# Changing a minibinder against CyaY

The target is the iron-sulfur cluster assembly protein CyaY from Actinobacillus pleuropneumoniae serotype 5b.

Target sequence: MNVAEFHQKVEQVWQQIEEKIDDEALSIDTEIHGAVCTLTFDDESQIIINKQEAMLELWLASKLGGFHFAFRDGEWVTAEGRSFWTHLEEAFARHGEQISF

Starting binder: SKEEARELAKKLGKELRKFAKKEVKEGAKEASPESAAAAKRFAKSFSEDAIKELLKMVAKGEITLSELEREFSEMRVALKLFIKVINQP

Every complex described here is a computed model, and every binding outcome is a prediction rather than a measurement.

## V85S + P89M

Problem: Binder V85 rests on target I48 and A61, while binder P89 grazes target K63. Does V85S + P89M make the binder stickier?

Solution: No, it is predicted to be about equally sticky, so the start remains the current lead. Serine only brushes target I48, but methionine covers Q46, I48, A61 and S62, perhaps compensating.

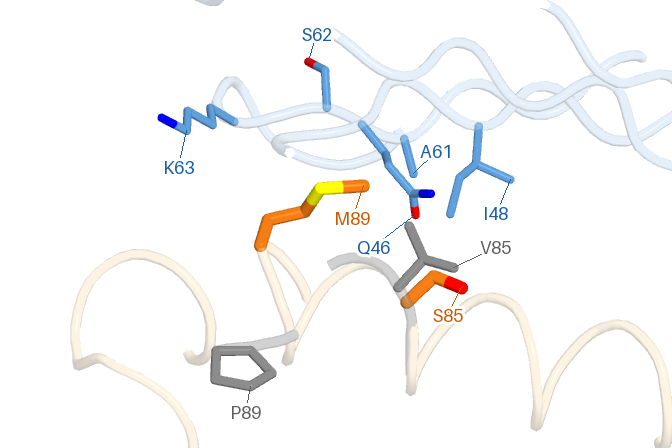
V85S + P89M near target Q46, I48, A61 and S62, with old side chains gray and superimposed on the new pose, new ones orange and target residues blue. Each close-up shows one of several predicted models, with close polar atoms joined by dashes; the description keeps to bonds found in a majority of the models.

## A38M + F46Y

Problem: In the binder's second helix, A38 skims target G65, and F46 lies against target M55 and W59. Is binding up, down or flat after A38M + F46Y?

Solution: Predicted binding is up, and this mutant becomes the current lead. Methionine reaches target L64 and G65, while tyrosine adds target Q52. Either could help by burying more surface.

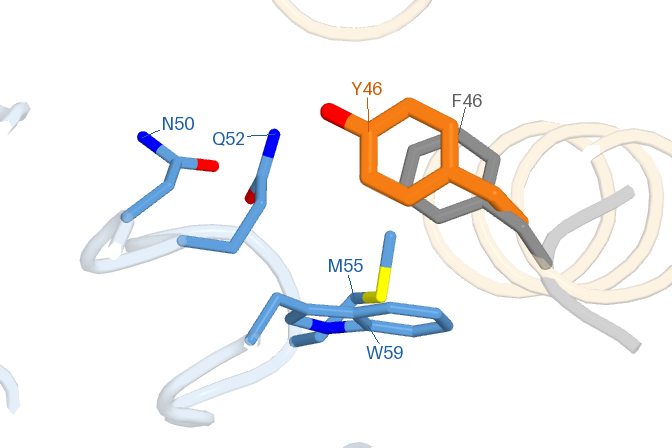
F46Y beside target N50, Q52, M55 and W59.

## F82N

Problem: F82, in the binder's third helix, touches target I48, N50, W59 and A61. Is F82N tighter or looser than the current lead?

Solution: Neither; predicted affinity is similar. Asparagine keeps target A61 and hydrogen-bonds to N50, which may offset the lost ring.

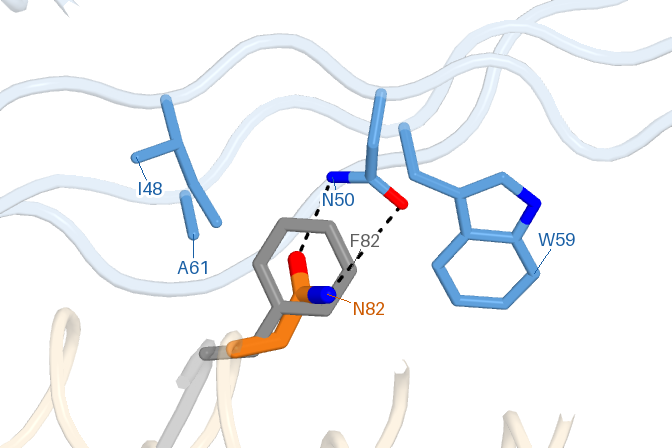
F82N among target I48, N50, W59 and A61.

## P89Y

Problem: The binder's last residue, P89, has a backbone hydrogen bond to target K63. Is P89Y likely to harm binding?

Solution: Yes, severe harm is predicted. Tyrosine finds no lasting contact, and packing on target L64, M55 and A61 thins, suggesting a wider disturbance.

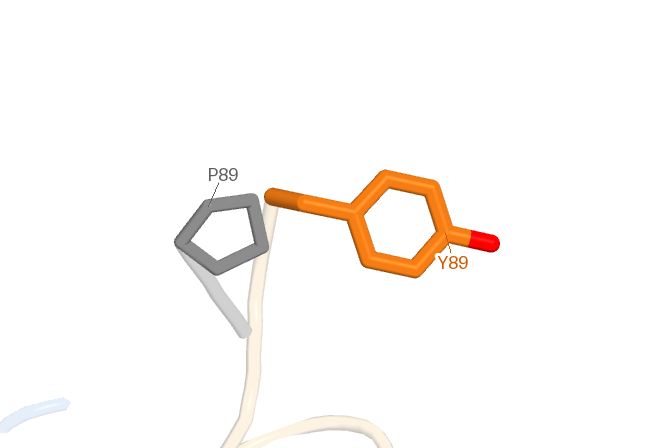
P89Y, with no target residue close enough to draw.

## P89R

Problem: Does P89R, replacing the same proline beside target K63, make the binder stickier?

Solution: No, it is modelled as about equally sticky. Arginine only grazes target K63, but the other contacts survive, so that hydrogen bond appears dispensable.

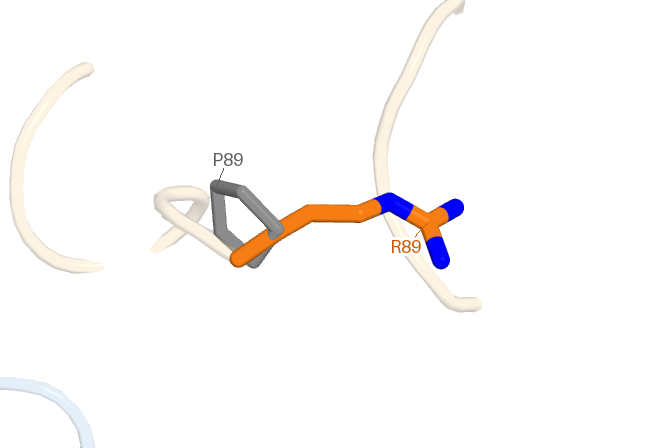
P89R, with no target residue within drawing range.

## F82Q

Problem: Binder F82 covers target I48, N50, W59 and A61. Is binding up, down or flat after F82Q?

Solution: Flat, by prediction. Glutamine retains target I48 and A61 and hydrogen-bonds to N50, again suggesting that this partly polar patch needs no ring.

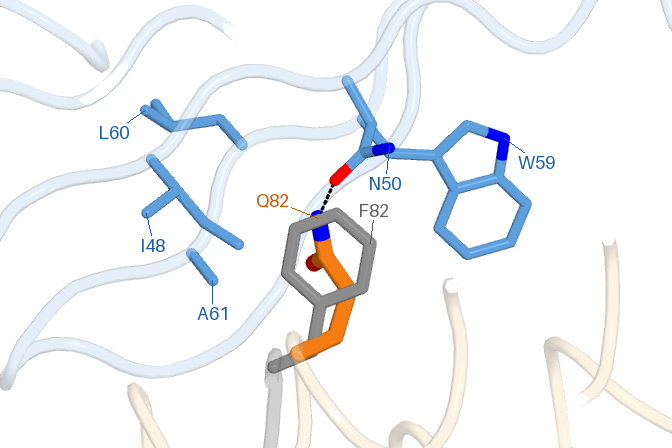
F82Q facing target I48, N50, W59 and A61.

## F82W + Q88Y

Problem: Binder F82 occupies that same patch. Binder Q88 touches target S45 and K63 and hydrogen-bonds to the Q46 backbone. Is F82W + Q88Y tighter or looser?

Solution: It is predicted to be far looser. Tryptophan keeps phenylalanine's partners, whereas tyrosine keeps only target S45. That points toward Q88Y, though neither change is tested alone.

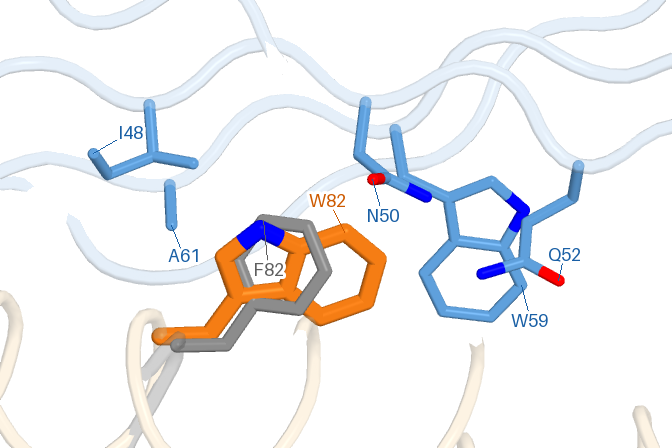
F82W against target I48, N50, W59 and A61.

## Q88H

Problem: Q88 ties the binder's tail to target S45, Q46 and K63. Is Q88H likely to be harmful?

Solution: Yes, predicted binding falls sharply. Histidine holds only target S45, and neighboring binder P89 loses its hydrogen bond. A rigid ring may fit poorly here.

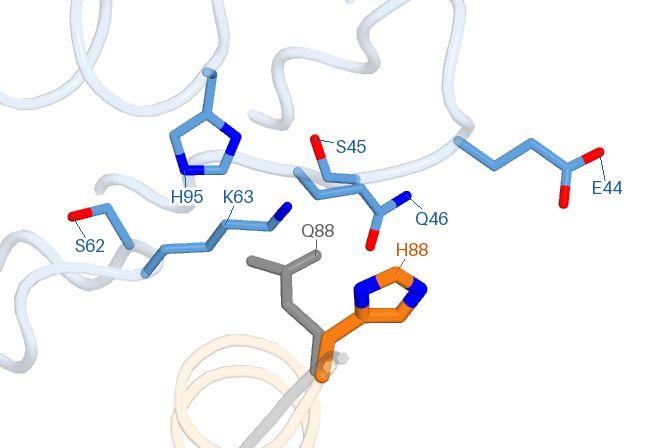
Q88H near target S45, Q46 and K63.

## A78L + V85S + P89E

Problem: Binder A78 brushes target N50, V85 sits on target Q46, I48, A61 and S62, and P89 bonds to target K63. Does A78L + V85S + P89E make the binder stickier?

Solution: No, it is computed to be much less sticky, and its pose shifts. Leucine meets target V36, serine touches target A61 and bonds to the S62 backbone, and glutamate has no stable partner. Lost valine packing may contribute, but the effects cannot be separated.

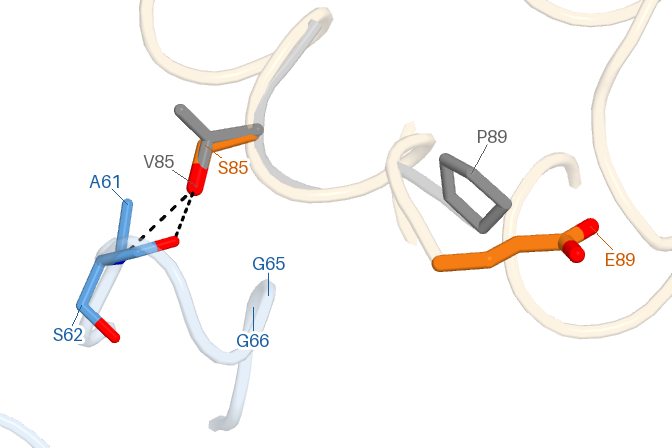
V85S + P89E near target A61 and S62, with the old binder superimposed on the new pose.

## M38Y

Problem: Binder M38 leans on the target loop at L64 and G65. Is binding up, down or flat after M38Y?

Solution: Predicted binding is down steeply. Tyrosine keeps target G65 and hydrogen-bonds to the G66 backbone but leaves L64. Flexible methionine probably suits that leucine better.

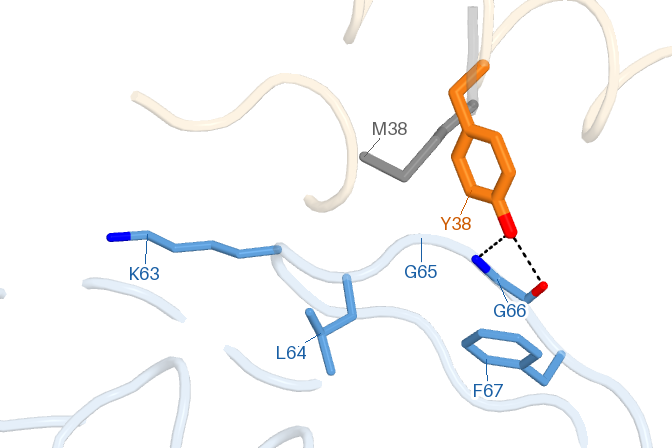
M38Y along target L64, G65 and G66.

## S45K

Problem: Binder S45 scarcely reaches target W59 and H68. Is S45K tighter or looser?

Solution: Tighter, by prediction, making it the current lead. Lysine lies against target W59, plausibly using its long hydrocarbon stem to cover the ring. A salt bridge also forms between binder R70 and target E53.

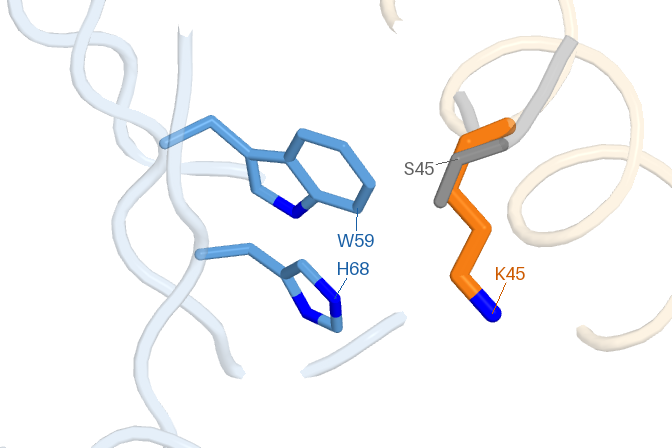
S45K beside target W59 and H68.

## F42I + Y46I + L54Y

Problem: Binder F42 touches target W59, G66 and F67. Binder Y46 contacts target Q52, M55 and W59 and now hydrogen-bonds to N50, while binder L54 meets target A54. Is F42I + Y46I + L54Y likely to be harmful?

Solution: Yes, a large loss is predicted. Binder I42 touches only target G65 and G66, I46 keeps only target W59, and Y54 stays on target A54. Binder K45 also leaves target W59, so uncovering that tryptophan is a possible cause.

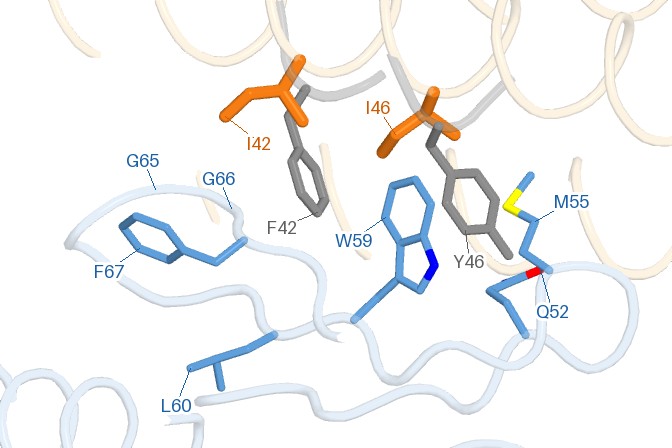
F42I + Y46I around target M55, W59, G65 and G66.

## E53A

Problem: Binder E53 rests against target A54 and M55. Does E53A make the binder stickier?

Solution: No, expected stickiness is about the same. Alanine keeps both contacts, so the acidic group seems unnecessary beside these nonpolar residues.

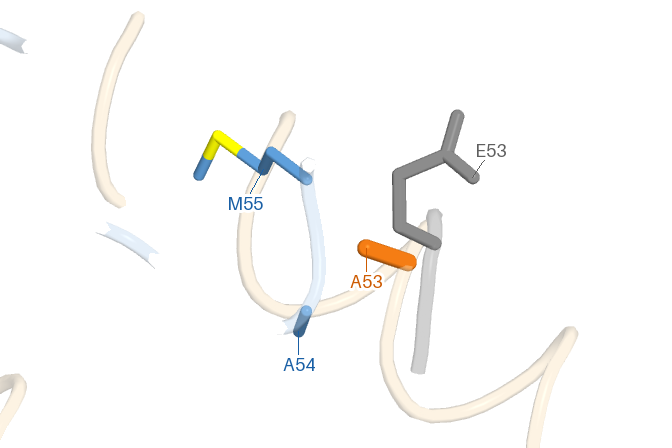
Binder E53A next to target A54 and M55.

## K22E + Y46Q + D49E

Problem: Binder K22 has no regular target partner, Y46 engages target N50, Q52, M55 and W59, and D49 skims the last two. Is binding up, down or flat after K22E + Y46Q + D49E?

Solution: The prediction is flat. Glutamine touches target W59 and hydrogen-bonds to H68, while the glutamates make little or no contact. Binder M75 and L79 reach target W59, perhaps making up for the tyrosine.

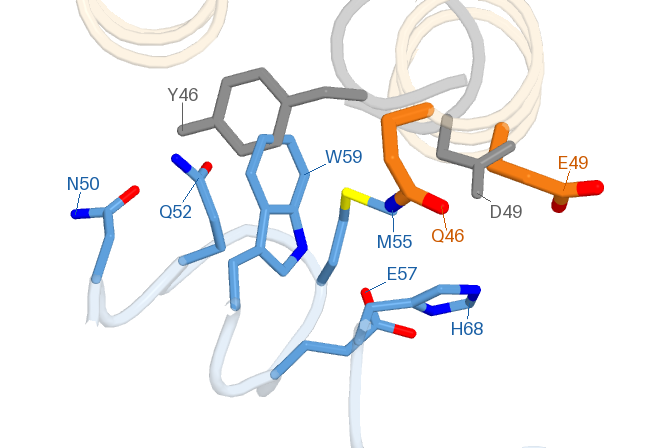
Y46Q + D49E near target M55, W59 and H68.

## Y46V + E71W + E74Y

Problem: Binder Y46 has those same four partners, E71 sits near the like-charged target E53, and E74 grazes target A35. Is Y46V + E71W + E74Y tighter or looser?

Solution: Neither; computed affinity roughly matches the current lead. Valine touches target W59 and H68, and tryptophan brushes target A54. The new tyrosine covers target A35 and Q52 and bonds to N50 and the K51 backbone, possibly taking over from the old one.

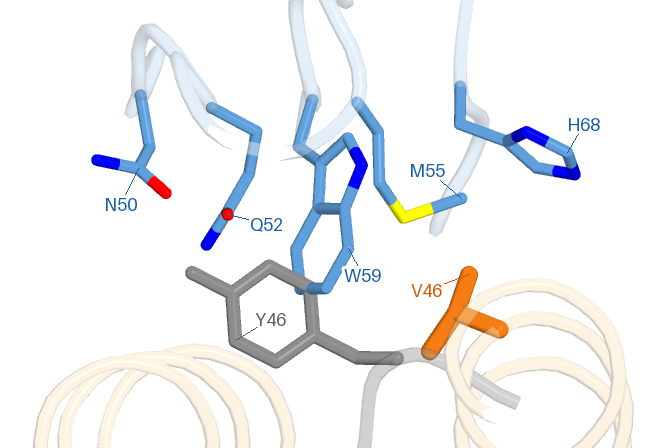
Y46V among target N50, M55, W59 and H68.

## A50T + E71Q + F82M

Problem: Binder A50 skims target M55, E71 faces target E53, and F82 covers target I48, N50, W59 and A61. Is A50T + E71Q + F82M likely to be harmful?

Solution: No, a benefit is predicted, and this mutant becomes the current lead. Threonine settles against target Q52 and M55, glutamine hydrogen-bonds to target E53, and methionine keeps target I48, N50 and A61. Added packing and eased repulsion could both help, but no change is isolated.

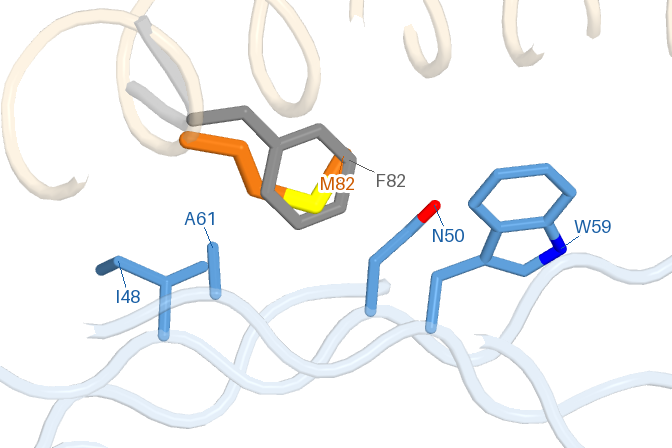
F82M facing target I48, N50, W59 and A61.

## Q71Y + V85Q + Q88L

Problem: Binder Q71 bonds to target E53, V85 sits on target Q46, I48, A61 and S62, and Q88 holds target S45, Q46 and K63. Does Q71Y + V85Q + Q88L make the binder stickier?

Solution: No, it is predicted to be about equally sticky. Tyrosine still bonds to target E53, and leucine keeps target S45 and K63. Binder Q85 now supplies the hydrogen bond to the target Q46 backbone, which may make Q88 replaceable.

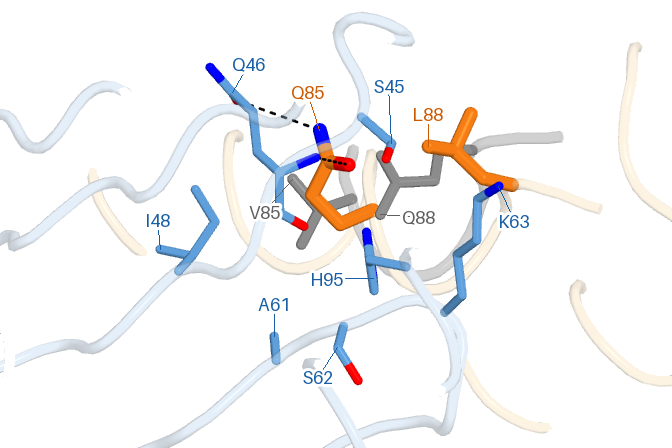
V85Q + Q88L beside target S45, Q46, I48 and K63.

## A38M + S45K + F46Y + A50T + E71Q + F82M

The best design overall carries these changes and is predicted to bind far better than the start, with a confidently modelled interface.

Final binder: SKEEARELAKKLGKELRKFAKKEVKEGAKEASPESAAMAKRFAKKYSEDTIKELLKMVAKGEITLSELERQFSEMRVALKLMIKVINQP

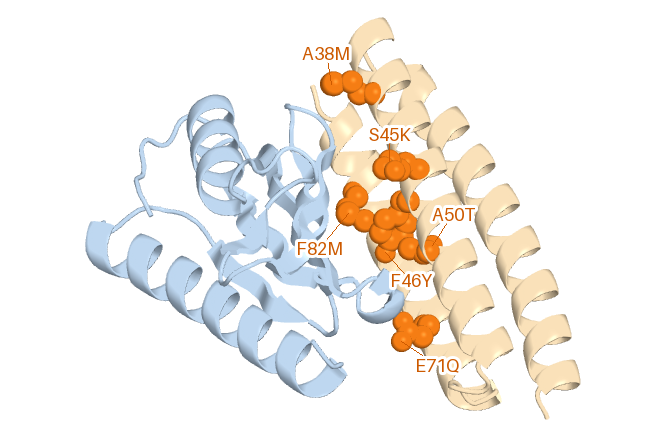
The final complex, with the target pale blue, the binder pale orange and side chains that differ from the start as orange spheres.

## What CyaY wants from a binder

On the binder's second helix, the predictions favor covering target W59 with F42, Y46 and the long side chain of K45, while a flexible, hydrophobic M38 meets target L64 and a small T50 meets target M55. Position 46 tolerates smaller residues in mutants that gain contacts elsewhere.

On the third helix and tail, they favor a neutral hydrogen-bonding residue at 71 opposite target E53, packing from 82 and 85 around target I48 and A61, and a glutamine at 88 or 85 bonding to the target Q46 backbone. Position 82 accepts methionine, phenylalanine or an amide.

They disfavor tyrosine at binder positions 38 and 89, aromatic rings at 88 and, less certainly, replacing the rings at both 42 and 46.